Interviewer: The starting design is a 70-residue minibinder against TsaE, a tRNA threonylcarbamoyladenosine biosynthesis protein from Bacteroidota.

The target sequence is: MEWICTDLSQLDSISAEIIKLSKSKKIAFHASMGAGKTTLIKSICKELKVIDVVKSPTFSIVNEYISEINGKIYHFDFYRLEDKSEAYDIGVESYFDSSAYSFVEWPSLIGDLLPSDFAHIYIDVEKEKRIIKLVFND

The starting binder is: MLSKKELAKKRFKEFLRRQTKEYYEELAKKKAEAEKSGDMEEFEKERDRMMREFERRVMDARAEHRKAIQ

Structure prediction before any mutation:
């Protein structure tokens, strides 16, 4: 499943399709710095009618949002982890076992703690375009 | 008895665990050196470089893993 995004106005429809097509509420975002991970997460949260200000949880590792149509949503950013045990300490396994959406930035930094049943979004930058792929692990 | 796909998934999970262990071991070593020398600003630059390299390595391996289980 793949989209080409050339204009920010396309993000609303792309986000709606991601929500419809994703086999999991647990979504890992793979992209280089500045490729638009947080922008896409904001757009997805808008489609889920999140009432909170959505921003990367750089210092808190996890932010909790309220969606008017989906209850709680968790947004992780592992960018500042200095030890994998920090993810254990905040209890990521309990968050991932819940029925809530979980959006994960920098998923590689928790290694095998990321469950195999996550959906994966890849954002590739090609000049003025973003190529967004939705992939599932079997 | 594990299927081919299950074995590939087990091998990939082991790869992820080993790579993250090596990454954090090296990061801790660099941080301890910086704390002794007082050069924490260089540590942050080195951390960013290591993290980009680590992310690239894991992303490449994940792409190869997907091919192997298709």
């Amino acid at each position: 499943m793949e989209w080409i995004c050339t204009d920010l106005s396309q993000l609303d429809s792309i986000s709606a399709e991601i929500i419809k097509l994703s086999k999991s509420k647990k979504i890992a975002f793979h992209a280089s710095m500045g490729a638009g991970k947080t922008t896409l997460i904001k757009s997805i949260c808008k489609e889920l009618k999140v009432i909170d200000v959505v921003k990367s949880p750089t210092f808190s590792i996890v932010n909790e949002y309220i969606s008017e149509i989906n209850g709680k949503i968790y947004h992780f950013d592992f960018y500042r982890l200095e030890d994998k045990s920090e993810a254990y300490d905040i209890g990521v396994e309990s968050y991932f076992d819940s029925s809530a959406y979980s959006f994960v930035e920098w998923p590689s930094l928790i290694g095998d703690l990321l469950p195999s049943d996550f959906a994966h979004i890849y954002i590739d930058v090609e000049k003025e375009k973003r190529i967004i792929k939705l992939v599932f692990n079997d | 008895m594990l299927s081919k796909k299950e074995l590939a998934k087990k091998r990939f999970k082991e790869f992820l665990r080993r790579q993250t262990k090596e990454y954090y071991e090296e990061l801790a070593k660099k941080k301890a050196e910086a704390e002794k020398s007082g050069d924490m600003e260089e540590f942050e630059k080195e951390r960013d470089r290591m993290m980009r390299e680590f992310e690239r390595r894991v992303m490449d391996a994940r792409a190869e893993h997907r091919k192997a289980i298709q």

How does it sit?

Designer: Every structure and binding outcome here is computed, with no measurement behind it. The binder lays two helices against the target. The first runs past target residues Leu81 to Lys84 and Leu109 to Asp112. The second covers the target's Tyr79, Trp106, Ser108 and Leu109, then reaches a sheet bearing His30 and Tyr122.

Interviewer: What verdict would you give K9R, R17Y and Y24L together?

Designer: Unfavourable; predicted binding falls sharply, and no reliable pose emerges. In the starting binder, Lys9 touches target Asp138, and Arg17 touches target Asp112. Binder Tyr24 lies along target residues 81 to 84 and hydrogen-bonds to the Leu109 backbone. Leucine cannot make that bond, but with three changes the blame is unassigned.

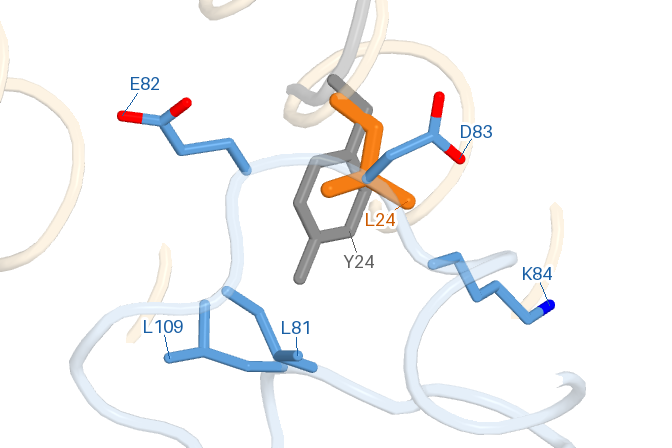
Y24L laid onto the earlier pose near target Leu81 to Lys84 and Leu109, with the old side chain gray, the new one orange and target residues blue. The close-ups each come from a single predicted structure, whose polar contacts are dashed; only those that persist from model to model count as bonds in the text.

Interviewer: Which direction does binding move with K31Y?

Designer: Steeply downward in the prediction, with no trustworthy placement. Binder Lys31 forms a salt bridge with target Glu82. Tyrosine removes the positive charge and adds a bulky ring, either of which could be the trouble.

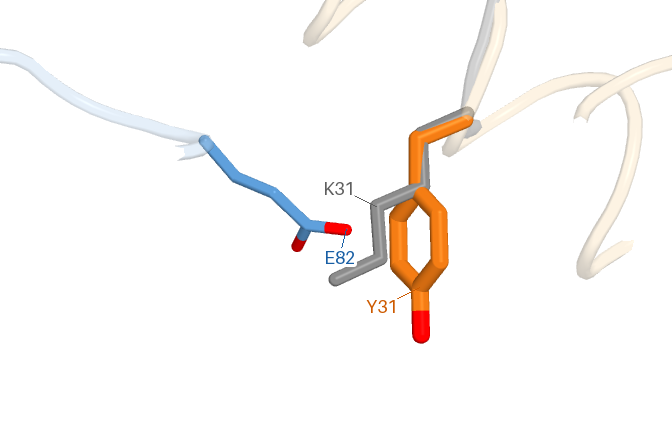
K31Y laid onto the earlier pose beside target Glu82.

Interviewer: Should K5D, R17Y and V58Y go into an affinity-maturation round?

Designer: No; the combination is predicted to undermine binding badly, leaving the pose uncertain. Binder Lys5 has no consistent target contact, while Val58 rests on target Ser108, where a tyrosine might not fit. Binder Arg17 is also replaced again, so crowding is only one possibility.

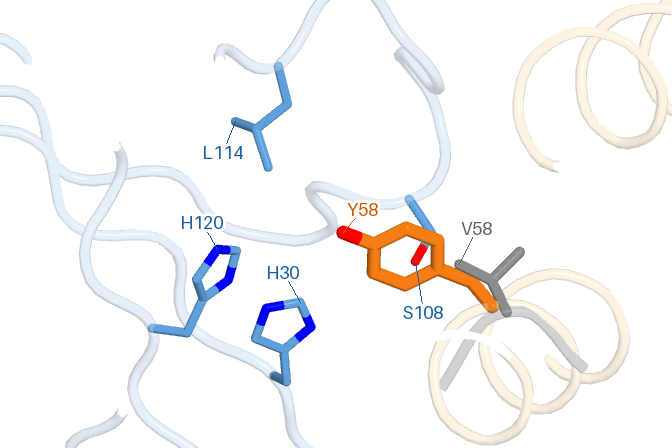
V58Y laid onto the earlier pose near target His30, Ser108, Leu114 and His120.

Interviewer: Would the R47D variant lose its grip?

Designer: Yes, the modelled grip loosens greatly, and no dependable complex forms. Binder Arg47 hydrogen-bonds to the backbone of target Tyr79 and Arg80. Although it sits near Arg80's like charge, reversing its own charge does not help. I infer that the backbone bonds matter more, and aspartate has neither the reach nor the donors for them.

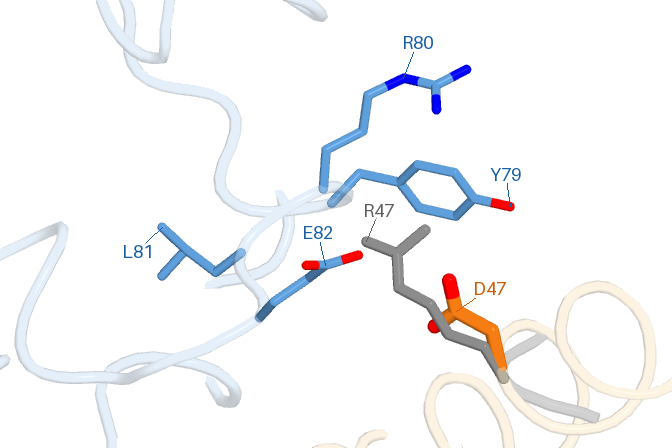
R47D laid onto the earlier pose beside target Tyr79, Arg80, Leu81 and Glu82.

Interviewer: Is D48A a gain or a loss?

Designer: Seemingly neither; the prediction is a wash. Binder Asp48 hydrogen-bonds to target Tyr79, whereas alanine makes no lasting contact. That bond appears dispensable, perhaps because water can replace it. The working design remains the starting sequence.

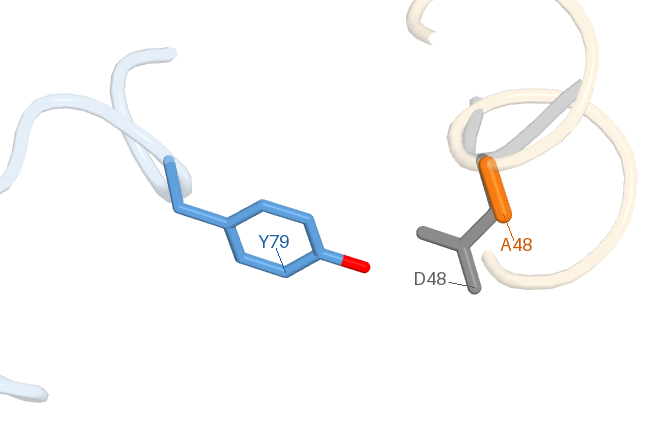
D48A beside target Tyr79.

Interviewer: Is Y23F likely to harm binding?

Designer: No, it is predicted to be beneficial. Both rings lie against target Leu109, and dropping the hydroxyl may suit that hydrophobic neighbour. Elsewhere, binder Arg47 gains a bond to the target's Leu81 backbone, and binder Glu44 no longer sits close to the like charge of target Glu82, though binder Thr20 and Leu27 lose some packing. Phe23 enters the working design.

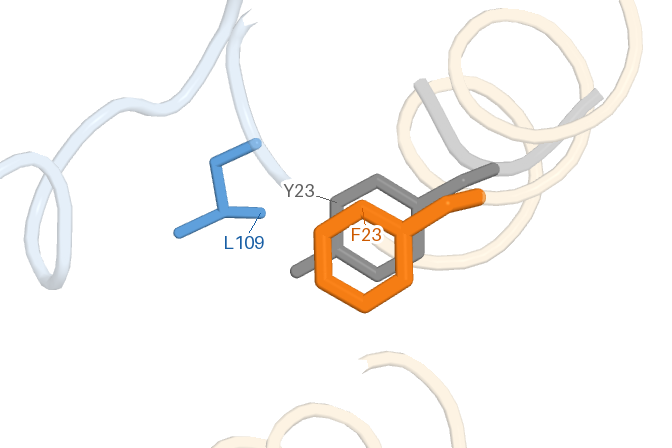
Y23F beside target Leu109.

Interviewer: What is your verdict on M59I?

Designer: Favourable; computed binding goes up. In the working design, binder Met59 touches target His30 and Tyr122, and isoleucine touches the same pair, so the contacts do not explain the gain. A less flexible side chain may cost less to hold in place. Ile59 is carried forward.

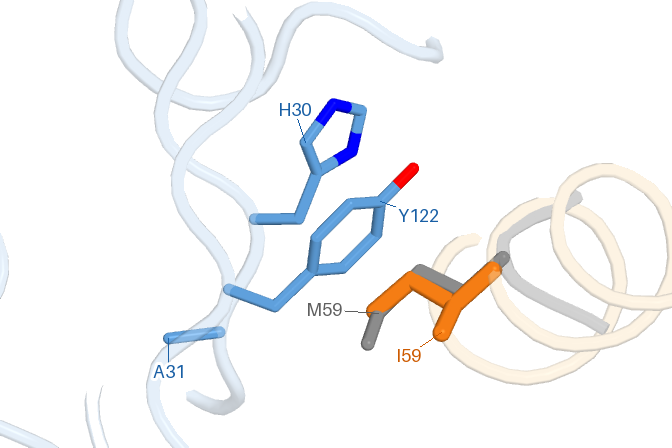
M59I near target His30, Ala31 and Tyr122.

Interviewer: Which way does binding move with R17V, Y24F and H65F?

Designer: Far downward, by prediction, and the binder has no convincing position. Phenylalanine at binder position 24 lacks the hydroxyl that bonds to the target's Leu109 backbone. Valine at 17 removes a positive charge beside target Asp112. Binder His65 has no regular contact to lose, which makes the other two likelier suspects, though neither is isolated.

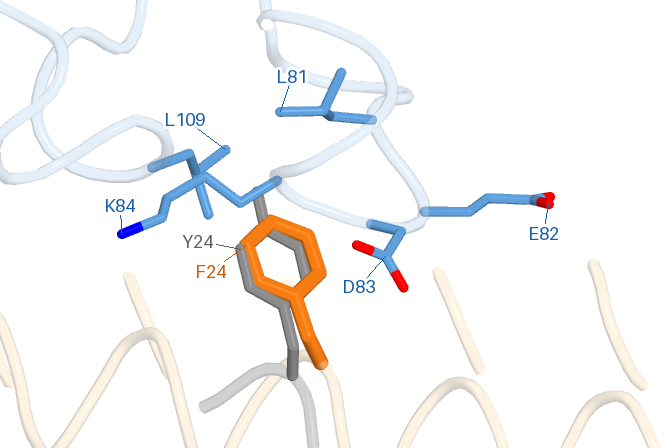
Y24F near target Leu81 to Lys84 and Leu109.

Interviewer: Does R17N belong in the maturation round?

Designer: No; it is predicted to weaken binding. Binder Arg17 simply rests against target Asp112, while asparagine adds hydrogen bonds to both its side chain and its backbone. Binder Arg47 also trades its bond to target Leu81 for a salt bridge with Glu82. The new bonds apparently fail to compensate, perhaps because positive charge near Asp112 is worth more. Arg17 stays.

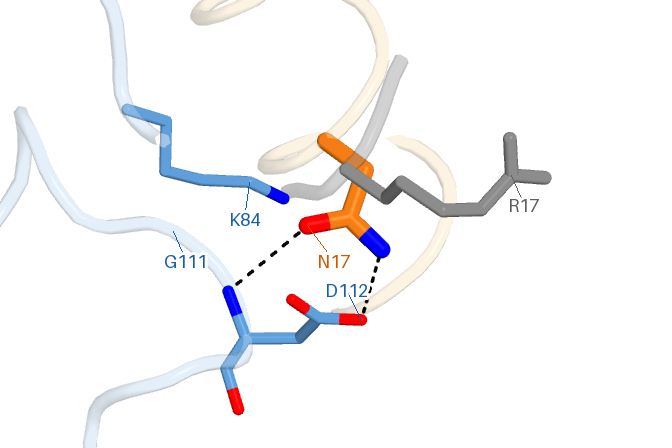
R17N near target Lys84, Gly111 and Asp112.

Interviewer: Would a variant with K13R, R17Y and E55L lose its grip?

Designer: Yes, the expected grip is far looser, with no settled pose. Binder Lys13 only grazes target Asp112, but binder Glu55 lies against target Trp106 and hydrogen-bonds to Ser108, a bond leucine cannot supply. Every variant so far with R17Y fares badly, though always alongside other changes, so the cost of E55L itself is unknown.

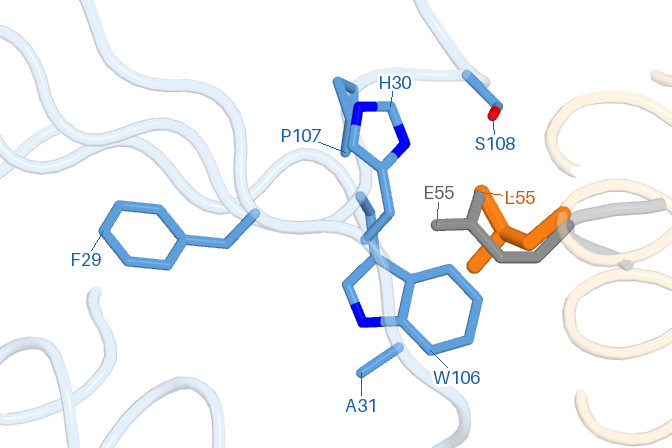
E55L laid onto the earlier pose near target His30, Trp106, Pro107 and Ser108.

Interviewer: Are T20V, Y24W and R47F together a gain or a loss?

Designer: Seemingly a large loss; the prediction cannot place the binder reliably. Binder Thr20 only brushes the target around Gly111, while Tyr24 has broad contacts that a larger ring could alter. Phenylalanine at binder position 47 cannot reproduce arginine's bonds to the backbone of target Tyr79 and Leu81. Given R47D, I suspect that change, but this variant cannot separate them.

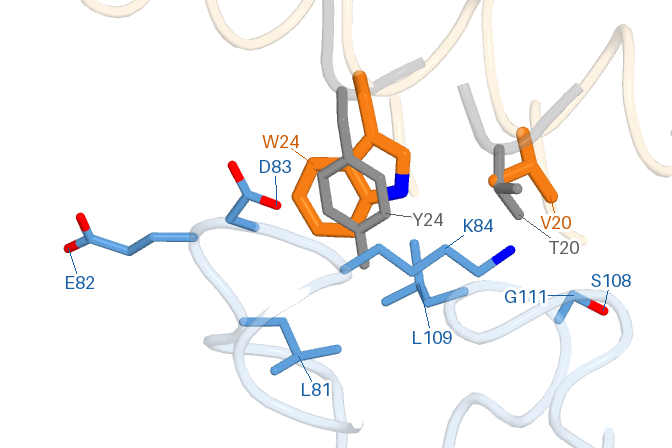
Y24W and T20V near target Leu81 to Lys84, Ser108, Leu109 and Gly111.

Interviewer: Is F23V likely to be harmful?

Designer: Yes, very harmful to predicted binding. Binder Phe23 sits against target Leu109, which valine hardly reaches. Binder Arg17 also loses touch with target Asp112, and binder Arg47 loses its bond to the Tyr79 backbone, despite a few new contacts elsewhere. Hydrophobicity alone seems insufficient at 23; it probably takes the reach of a ring.

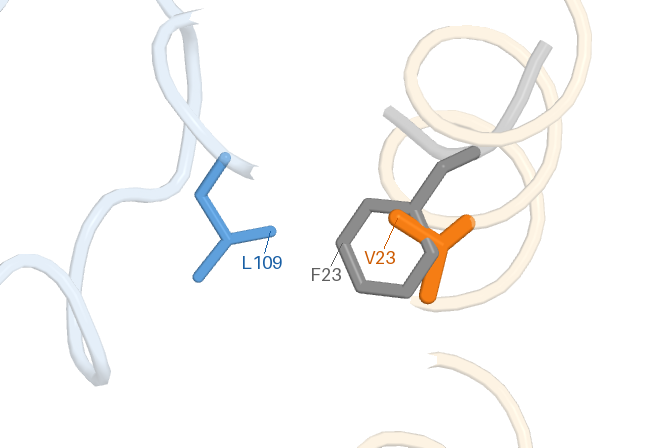
F23V beside target Leu109.

Interviewer: What verdict does M51W get?

Designer: Strongly unfavourable; modelled binding drops a long way. Tryptophan touches the same target residues as binder Met51, namely Tyr79, Trp106 and Leu109. Around it, however, binder Arg47 loses its bond to target Leu81, Glu55 comes off target Trp106, and Ile59 comes off target His30. The bulky ring may prop the second helix away from the surface.

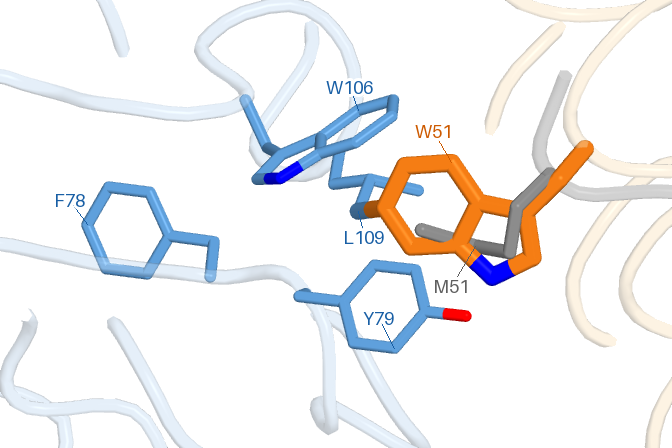
M51W among target Phe78, Tyr79, Trp106 and Leu109.

Interviewer: Where does binding go with F54Y?

Designer: Nowhere; the prediction stays about flat. Tyrosine keeps binder Phe54's packing on target Ser108 and Leu109 and adds a hydrogen bond to the Ser108 backbone. That bond may only repay the cost of taking the hydroxyl out of water. The working design keeps Phe54.

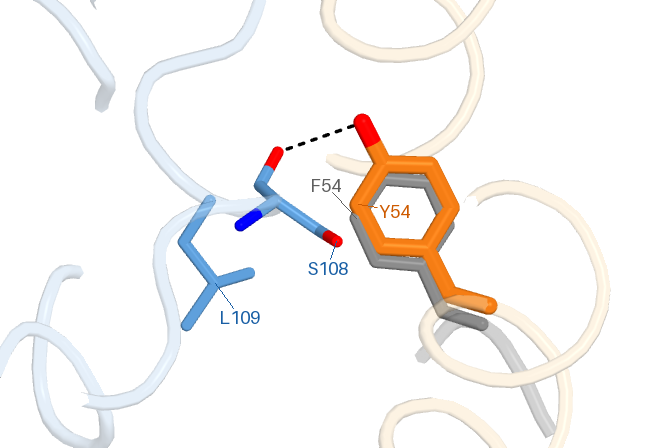
F54Y beside target Ser108 and Leu109.

Interviewer: Should R17E go forward for maturation?

Designer: No; it is predicted to undermine binding severely. Where binder Arg17 touches target Asp112, glutamate brings one negative charge close to another. Taken with R17N, this suggests an order at that position, with positive best, neutral worse and negative worst.

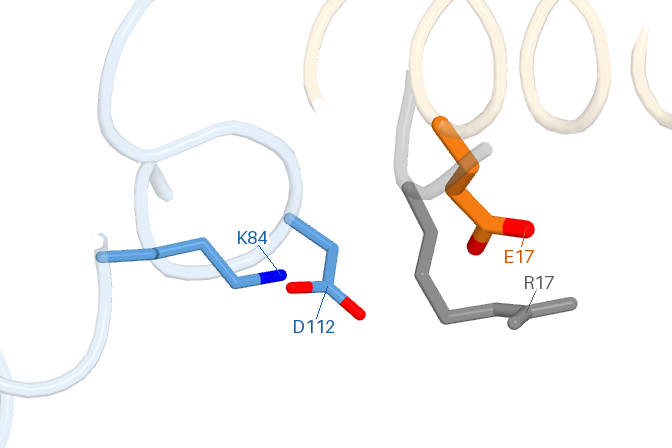
R17E near target Lys84 and Asp112.

Interviewer: Would a variant with Y24W, M51I and R52Q lose its grip?

Designer: No, its predicted grip tightens. Binder Trp24 keeps tyrosine's contacts with target residues 81 to 84 and Leu109, including the backbone bond, presumably through its ring NH. Binder Ile51 occupies methionine's place against target Tyr79, Trp106 and Leu109. Binder Gln52, like the arginine before it, skims target Met33, and now also Tyr79 and Trp106.

Elsewhere, binder Arg62 and Arg66 gain contact with target Asp138, and binder Thr20 replaces Leu16 against target Gly111. Binder Lys31 loses its packing against target Glu82 but keeps the salt bridge. No single change can claim the improvement, although Trp24 is evidently tolerated in this company. All three join the working design.

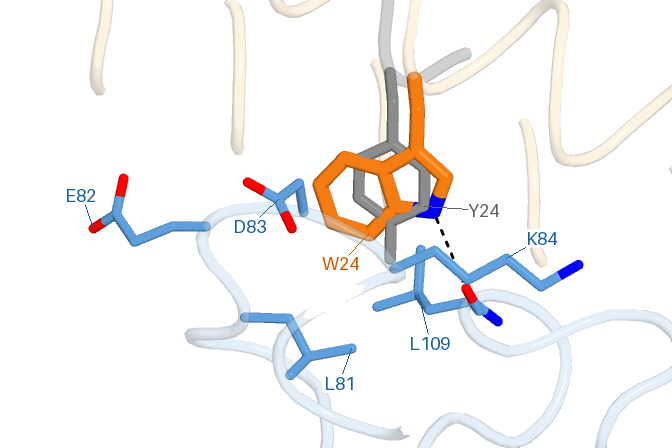
Y24W near target Leu81 to Lys84 and Leu109.

Interviewer: Is Q19E a gain or a loss?

Designer: Neither; computed binding is about the same. At binder position 19, neither glutamine nor glutamate keeps contact with the target. Binder Leu16 regains its touch on target Gly111, with no evident benefit. Gln19 stays.

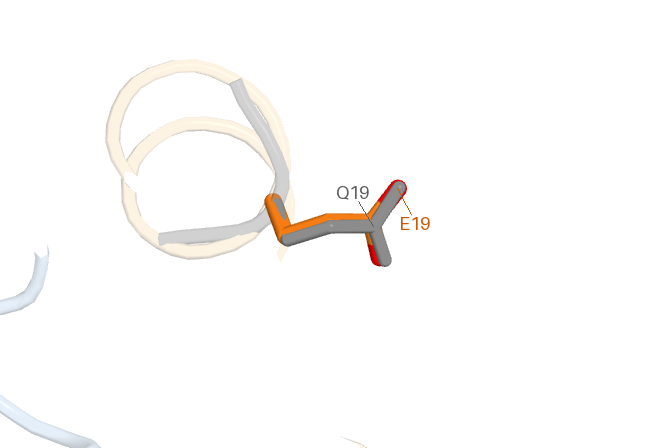
Q19E, with no target residue close enough to be drawn.

Interviewer: Which design is best overall?

Designer: The one carrying Y23F, Y24W, M51I, R52Q and M59I. Its predicted binding is far better than the starting design's, and its interface is modelled with confidence.

Its sequence is: MLSKKELAKKRFKEFLRRQTKEFWEELAKKKAEAEKSGDMEEFEKERDRMIQEFERRVIDARAEHRKAIQ

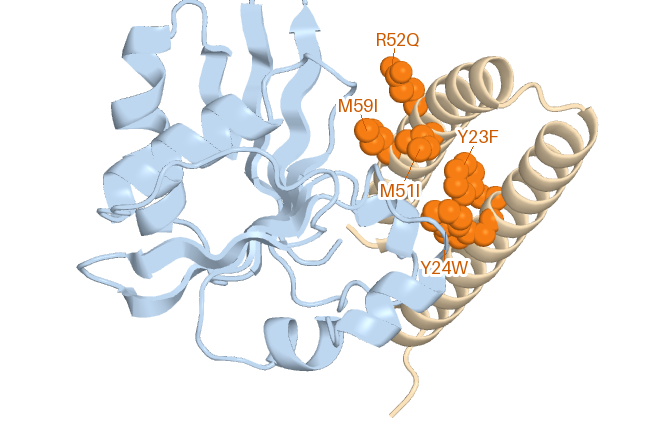
The final complex, with the target pale blue, the binder pale orange and side chains that differ from the start as orange spheres.

Interviewer: What does this target want from a binder?

Designer: The predictions favour a close hydrophobic fit around target Leu109, Trp106 and Tyr79. On the binder, that means phenylalanine at 23, either phenylalanine or tyrosine at 54, and a medium-sized side chain such as isoleucine or methionine at 51. Position 24 appears to suit a ring that can donate a hydrogen bond to the target's Leu109 backbone, although it is never changed alone. Isoleucine is preferred to methionine at 59, against target His30 and Tyr122.

Around that core, they favour binder Arg17 near target Asp112, binder Lys31 paired with target Glu82, and binder Arg47 bonding to the backbone of the target's Tyr79 loop. Binder Glu55 and Arg66 also make polar contacts in the final model, though their individual worth is untested.

The changes to avoid in the binder are shrinking position 23, overfilling 51, and removing or reversing the positive charges at 17, 31 and 47. An extra hydrogen bond is not enough reason to make a change, since those added at 17 and 54 bring no predicted gain.